# Side-chain changes in a minibinder against Caulobacter Skp

The target is the outer membrane chaperone Skp (OmpH) from Caulobacter.

Target sequence: MSKFLSAAAYSVVALAIATSASAQTAPAAAPAAPAVTHGPALPGVCIFSDKRAVGQSLVGKAVDARLKTIAQQVQAELNGERTALETEAKALEAKRATLAQDAQEQQGAALQVKANAWQRKAQLRQKEYEATEQKALSRVYQELDTPIRQVYQTQKCSLLLDRDSVMLANPAMDITDGVVAALDARIKTLTFDRERLDQQVPGAQALQPTNK

Starting binder: MSNRRPSDEEIDAFASAMADAAVEAAKNGEIDKLQEAFKKVYEELYPDIPLSYPSAISEAFRKNLQKKASGIPAPDVFNLRLQFDIFLSDLADN

This is the structural model for those sequences.
């Protein structure tokens, strides 16, 4: 039902309301969520969102863009190889009636070997992509430590709360934008490639890890 | 840029709708139209969701996809996740 809320529900966003047909005083700038009147900010109590800081920072955006490029490369590789297999499978099916039975079986078995190899590659690429994501985000979180401490001290915080632990708070207590500015002054991007796990001996993962 | 923090329910609802679109495209053999399907869901249902939380949205998509992808081969499920990560990055960049 909420998925059917029209653009009018959004655009009236002046908006939304008991006798709340707000035509009487509808200012142009209505919020999407109910406004809350906060009490005064508590001196020394600060709030920080690491998720928002990562999402809004230059380095966080650069990581997202690099991960997109990696995702596109992995997608193109796997899809291209899958399409080649599908073309080969269609060609074999089209000529099946004209092949001797031993030729059908040999060509079908060869195709199955290729399909199995493709499946193993796809699983490997998934592990590599997930490792790449985790490593890149961990680097961004490591870079946050200094900006957080710097802004915490500058804002004279005595307590820093995780935004996800707070249901409501006066936004004047939120230092996230300041931390993003300090992070952006410190680092703008990270250079990294897809993690490579294909240097392991094929089939040896059940037997032993790599030399590393 | 919007500093509104989306609720966990809003993120999950967005991710659930996106996962539904991804599964439907996969079952119909329309993965080549998946970016357009994601755009349609975003524009029609969730145009105001803040995009400054991309890792939370991506995680919620992965979890919803895992629940909904019964009968879809694992490599295809991974492709759907890759395509959503691409979509989300493109959307946030605009």
């Amino acid at each position: 039902m909420s998925k059917f809320l029209s653009a009018a529900a959004y655009s009236v966003v002046a908006l939304a309301i008991a006798t709340s047909a707000s035509a009487q005083t509808a200012p142009a700038a209505a919020p999407a969520a109910p406004a809350v009147t906060h009490g005064p900010a508590l001196p020394g109590v600060c709030i920080f969102s690491d998720k928002r800081a990562v999402g809004q920072s230059l380095v966080g955006k650069a990581v997202d863009a690099r991960l997109k490029t990696i995702a596109q490369q992995v997608q193109a590789e796997l899809n291209g190889e899958r399409t080649a297999l599908e073309t080969e499978a269609k060609a074999l099916e089209a000529k099946r009636a004209t092949l001797a039975q031993d030729a059908q079986e040999q060509q079908g078995a060869a195709l199955q070997v290729k399909a199995n190899a493709w499946q193993r590659k796809a699983q490997l690429r998934q592990k590599e992509y997930e490792a790449t994501e985790q490593k890149a985000l961990s680097r961004v979180y490591q870079e946050l430590d200094t900006p957080i401490r710097q802004v915490y001290q500058t804002q004279k915080c005595s307590l820093l709360l995780d935004r996800d632990s707070v249901m409501l708070a006066n936004p004047a207590m939120d230092i996230t934008d300041g931390v993003v500015a300090a992070l952006d002054a410190r680092i703008k991007t990270l250079t990294f490639d897809r993690e490579r796990l294909d240097q392991q001996v094929p089939g040896a993962q059940a037997l032993q890890p790599t030399n590393k | 840029m919007s500093n509104r923090r989306p609720s966990d329910e809003e993120i999950d609802a967005f991710a659930s709708a996106m996962a539904d679109a991804a599964v439907e495209a996969a079952k119909n053999g329309e993965i080549d139209k998946l970016q357009e399907a994601f755009k349609k869901v975003y524009e029609e249902l969730y145009p105001d969701i803040p995009l400054s939380y991309p890792s939370a949205i991506s995680e919620a998509f992965r979890k919803n996809l895992q629940k909904k992808a019964s009968g879809i081969p694992a490599p295809d499920v991974f492709n759907l996740r890759l395509q959503f990560d691409i979509f989300l990055s493109d959307l946030a960049d605009n």

All structures and binding outcomes here are computed predictions, not measurements.

## The N-terminal loop and the middle of helix 4

The first design makes the change N3Y in the starting binder, which serves as the parent until a variant outranks it. Binder N3 lies in a loop and hydrogen bonds to target Q56. N3Y likely gives a far poorer binder than the parent. The variant cannot be placed reliably on the target, so its contacts offer no explanation, though the change may disturb how the loop sits.

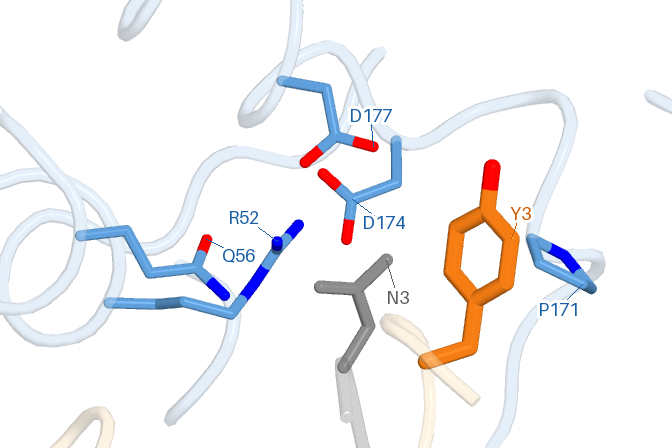
N3Y overlaid on the parent's pose near target R52, Q56 and D174, with the old side chain gray, the new one orange and target residues blue. In every panel, a dashed line is a polar contact in that particular model; some don't hold up in repeat predictions, and the text doesn't count them.

The next design combines S52F+F78H. Binder S52, in a loop, touches target Q56, while F78 on helix 4 nestles among target V74, L78, R125, Q126 and Y129. Predicted affinity following S52F+F78H turns out much lower, and no dependable complex emerges. Histidine may be too polar for that pocket, but this pair cannot separate the effects of its changes.

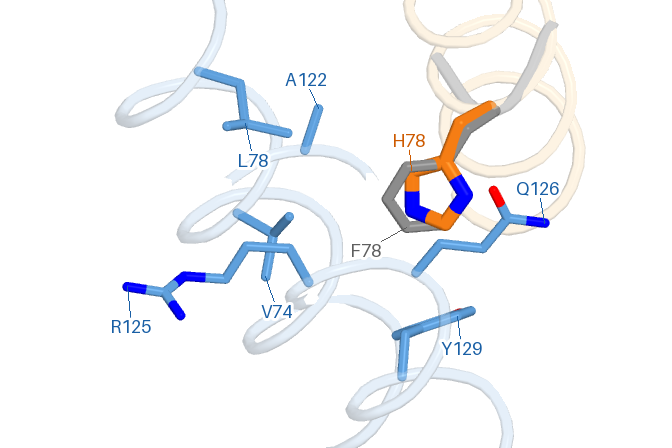
F78H overlaid on the parent's pose among target V74, L78, R125 and Y129.

F78N alone replaces the same binder ring, which lies against target V74, L78 and Y129, with a small amide. If this change is made, binding is likely to be far poorer. The bound arrangement is uncertain, but the loss suggests that the pocket needs a large nonpolar surface that asparagine cannot supply.

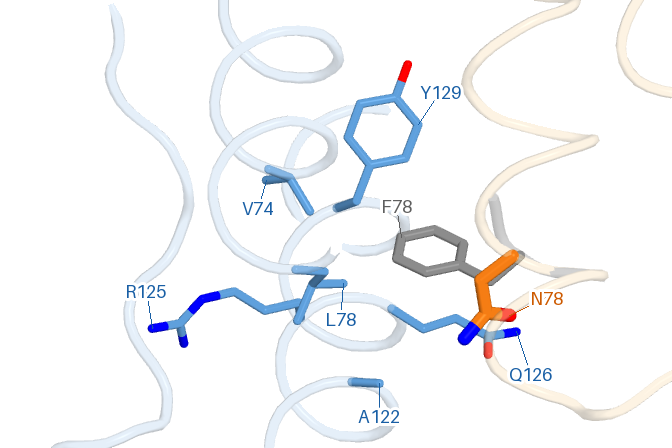
F78N on the parent's pose, surrounded by target V74, L78, Q126 and Y129.

R5A+F78L puts leucine in that pocket and trims binder R5, a loop residue that touches target R163 and forms a salt bridge with target D164. With both introduced, predicted affinity falls sharply, and the model settles on no clear placement. Leucine is nonpolar but may be a poor substitute for a flat ring, although R5A could also contribute.

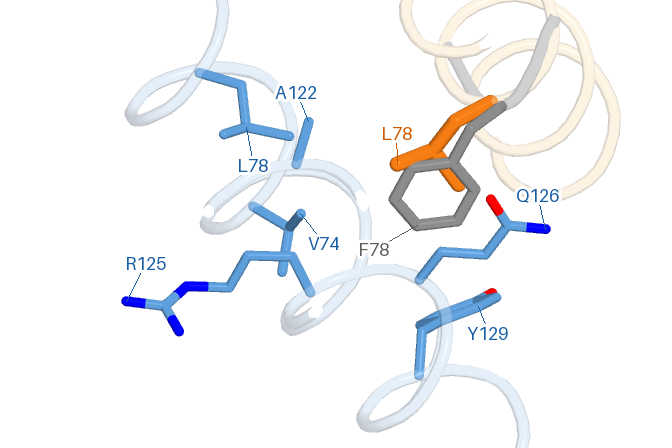
F78L superimposed on the parent's pose beside target V74, L78, A122 and Y129.

N79D+R81Q makes helix 4 more negative. Binder N79 only grazes target Q75 and N79, whereas binder R81 forms salt bridges with target E130 and E133. Here the pair greatly lowers predicted binding, leaving no trustworthy structure. Removing a positive charge from beside the glutamates is a plausible cause, but the added aspartate may share the blame.

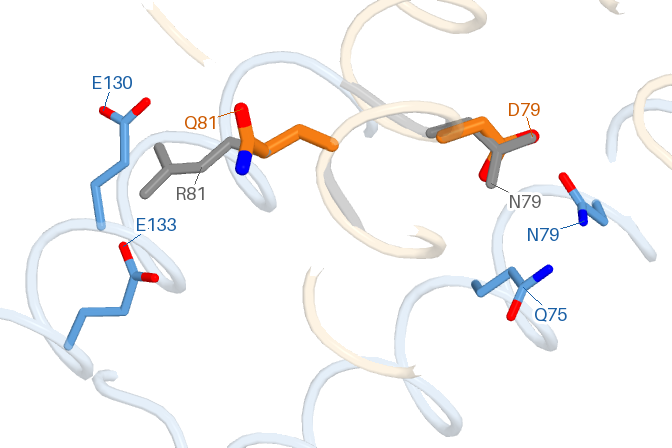
N79D+R81Q overlaid on the parent's pose, with target Q75, N79, E130 and E133.

R5D reverses the charge of the binder arginine that lies against target R163 and pairs with target D164. R5D likely yields a better binder than the parent. The pose shifts, and D5 forms salt bridges with target R52 and R163, while binder N3 and S52 lose their contacts with target Q56. These target arginines appear to favor an acidic partner enough to outweigh the lost interactions. This design becomes the parent.

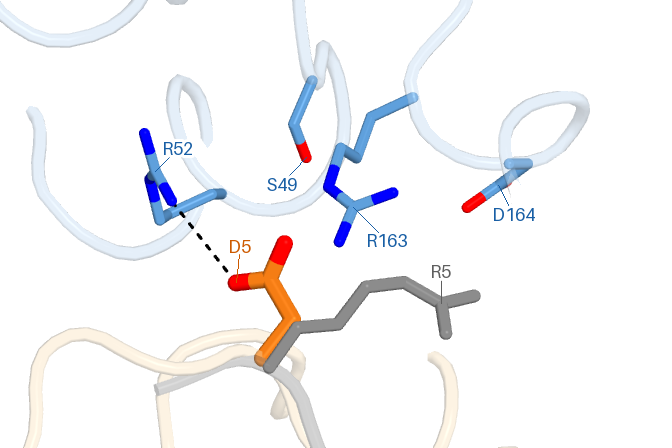
R5D beside target S49, R52, R163 and D164.

## Along helix 4 and the loop before helix 3

L51F+I86F adds aromatic rings at separate sites. Binder loop residue L51 has no steady partner on the target, and I86 on helix 4 rests against target K68, A71 and Q72. Modelled affinity following these changes turns out far lower. In a shifted pose, F51 still has no partner and F86 trades target K68 for Q75. Binder N79 gains a hydrogen bond to target Q75, but binder L82 loses target V74. The larger ring at 86 may displace the helix, though its effect is not isolated.

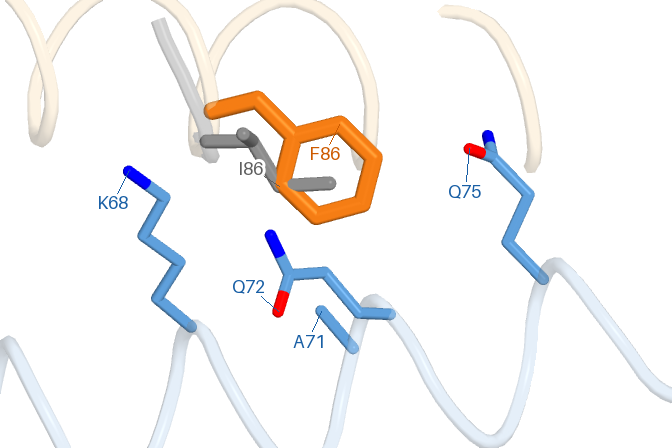
I86F beside target K68, A71, Q72 and Q75.

I86V+D90S shortens the same isoleucine and removes the salt bridge from binder D90 to target K68. If both changes are made, binding is likely to be much poorer. No reliable complex is predicted. Both original side chains engage target K68, so the pair may loosen this end of helix 4.

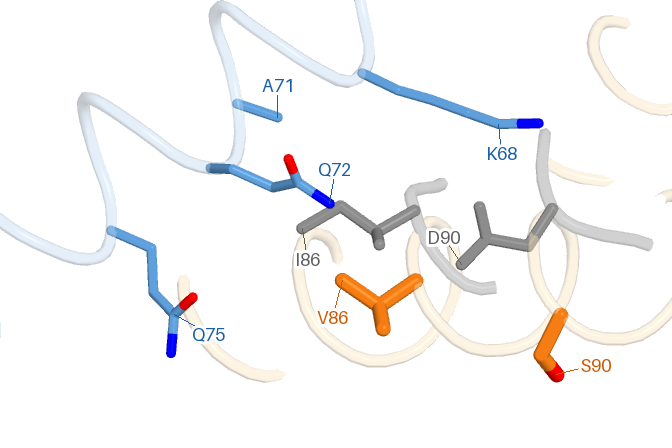
I86V+D90S with target K68, A71, Q72 and Q75.

L82Y enlarges a helix 4 residue that fits among target A71, V74, Q75 and Y129. With tyrosine introduced, expected affinity drops steeply, and the binder's position becomes uncertain. The likely inference is that a site suited to a branched aliphatic side chain accommodates a rigid aromatic ring poorly.

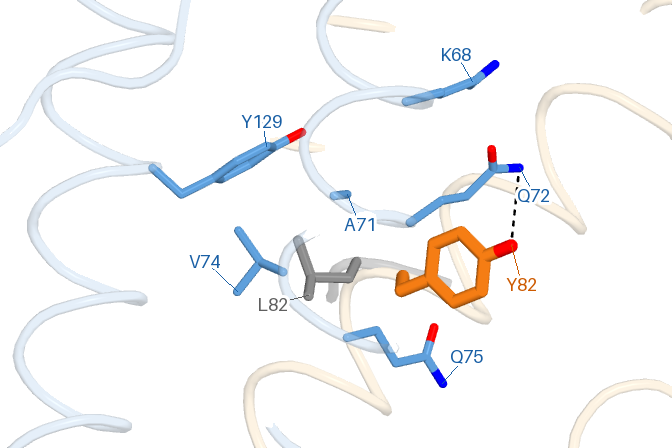
L82Y among target A71, V74, Q75 and Y129.

L82F+S89R puts phenylalanine in the same site and replaces binder S89, which hydrogen bonds to target D64 and touches target K68. Here the combination strongly lowers predicted binding. R89 gains salt bridges to target D64 and E133 and a hydrogen bond to Y129, while F82 exchanges target Q75 for Q126. As the pose shifts, however, binder F78 loses target V74 and L78, and binder P75 loses target A122. New polar contacts apparently fail to repay the disrupted nonpolar packing.

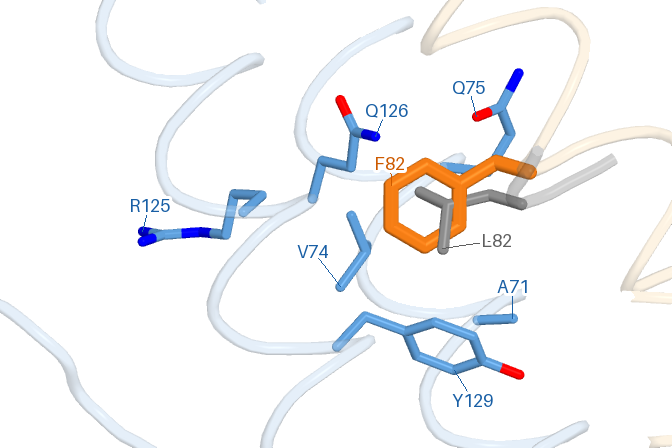
L82F with target A71, V74, Q75, Q126 and Y129.

S52N alters a binder loop serine that, in the current parent, touches target R52. S52N likely leaves the binder on par with the parent. Asparagine keeps that contact and also reaches target Q56, which seems to add little. The change is not carried forward.

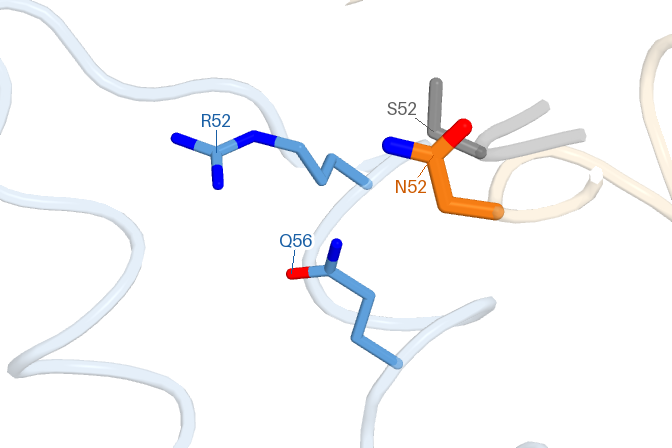
S52N next to target R52 and Q56.

F78H now appears alone, replacing the binder ring held among target V74, L78, R125, Q126 and Y129. Computed affinity following F78H turns out far lower, with no well-defined bound structure. Histidine is therefore damaging even without S52F. A flat ring seems insufficient when it is smaller and more polar than that of phenylalanine.

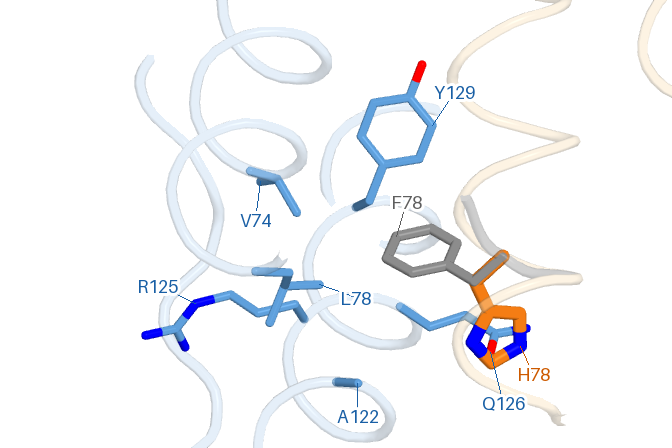
F78H laid onto the parent's pose, with target V74, L78, Q126 and Y129.

N3S+L82F changes binder N3, now only brushing target R52, and the leucine that contacts target A71, V74, Q75 and Y129. If this pair is introduced, binding is likely to be far poorer. The new contacts cannot be assigned with confidence. N3S may contribute, but the result agrees with the other designs carrying an aromatic residue at 82.

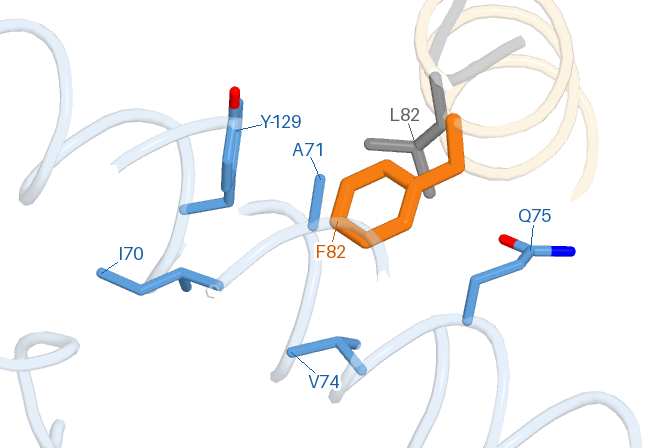
L82F near target I70, A71, V74, Q75 and Y129.

S52G+D85L removes the binder serine beside target R52 and replaces D85 on helix 4, which hydrogen bonds to target Y129 but sits near the like charge of target E133. With these changes introduced, predicted affinity holds about steady. In the shifted pose, G52 skims target K51, G55 and Q56, L85 leans on target Y129, and binder D93 gains a salt bridge to target K68. Relief of repulsion may offset the lost hydrogen bond. The parent is retained.

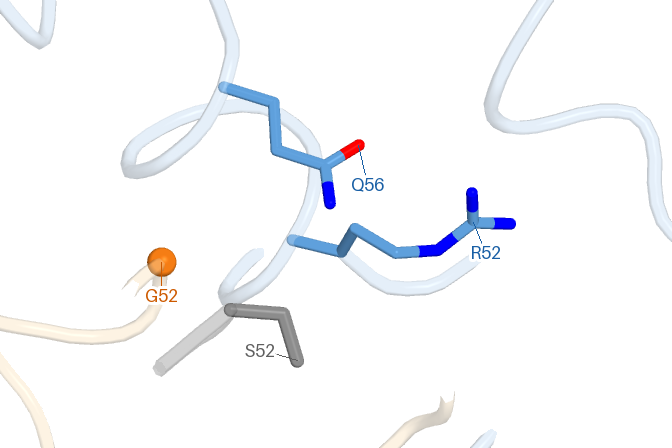
S52G beside target R52 and Q56.

## Helices 2 and 3 and the flanks of the interface

L45E places a charge on binder helix 2, where leucine makes no steady contact with the target. Here L45E raises predicted binding. Glutamate finds no steady partner either, and binder D5 loses its salt bridge to target R163, so the contacts do not explain the gain. L45E joins R5D in the new parent.

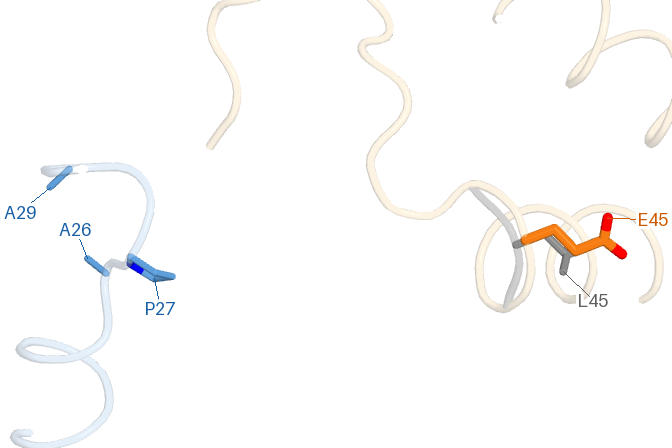
L45E with target A26, P27 and A29.

S55F+Q83M changes binder S55 on helix 3, which scarcely reaches target L137, and Q83 on helix 4, which rests on target Q75. The pair likely makes a better binder than the parent. The pose shifts, and F55 settles against target V54, V63, D64 and L137, while M83 only brushes Q75. Binder D5 regains its bridge to target R163 but approaches the like charge of target D174, and binder Y53 loses a hydrogen bond to target S49. Covering a largely nonpolar patch with F55 is a plausible reason, although neither change is tested alone. Both are carried forward.

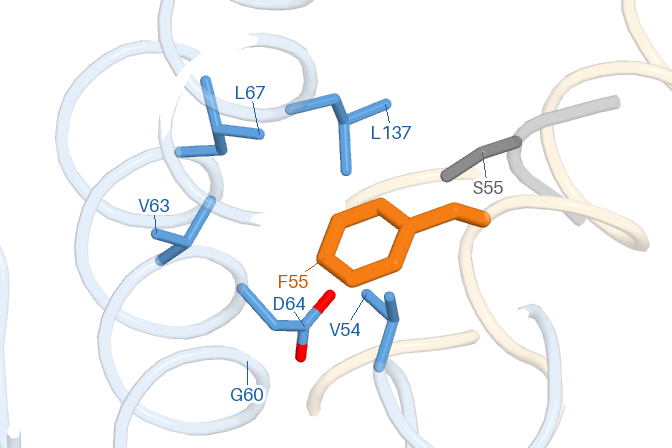
S55F among target V54, V63, D64, L67 and L137.

D5K+I86Q reverses the binder charge paired with target R52 and R163 and puts an amide where I86 touches target A71 and Q72. Predicted affinity following these changes turns out much lower, and no credible placement is found. Lysine may be repelled by the arginines, and glutamine may pack less well than isoleucine, but their shares cannot be separated. The parent stays.

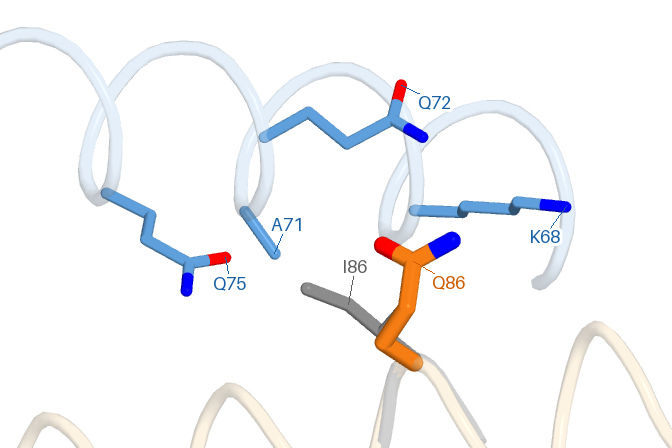
I86Q beside target K68, A71, Q72 and Q75.

## The interface as a whole

The best design carries R5D+L45E+S55F+Q83M. It is predicted to bind far better than the starting binder, and its interface is modelled with confidence.

Final binder: MSNRDPSDEEIDAFASAMADAAVEAAKNGEIDKLQEAFKKVYEEEYPDIPLSYPFAISEAFRKNLQKKASGIPAPDVFNLRLMFDIFLSDLADN

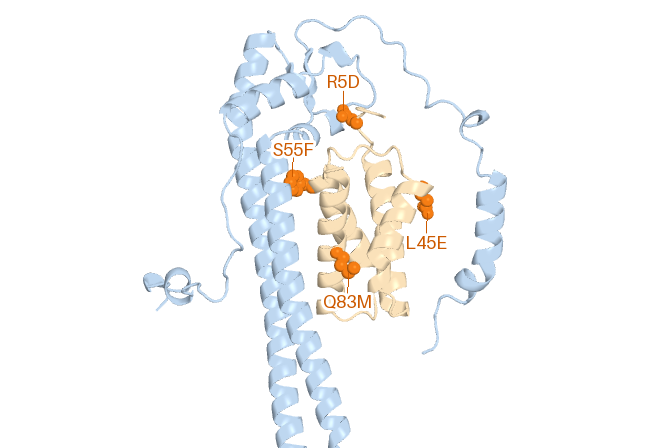
The whole final complex, with the target pale blue, the binder pale orange and side chains that differ from the start as orange spheres.

The predictions favor a binder that lays closely fitted nonpolar side chains along helix 4, facing target A71, V74, L78 and Y129. Single changes give the clearest support to phenylalanine at binder position 78 and leucine at 82. Paired changes also suggest keeping isoleucine at 86 and placing a large nonpolar ring at 55, against target V54, V63 and L137.

Around this core, the predictions favor complementary charges. Binder position 5 prefers an acid facing target R52 and R163. Less directly, the results support a base at 81 facing target E130 and E133, and an acid at 90 facing target K68. Glutamate at binder position 45 is favored for reasons the contacts do not reveal, while positions 52 and 85 appear to allow some variety.

The changes to avoid are smaller polar residues at binder position 78, aromatic rings at 82, tyrosine at 3 and a positive charge at 5. Extra salt bridges are unlikely to help if the design that gains them pulls F78 away from its nonpolar partners.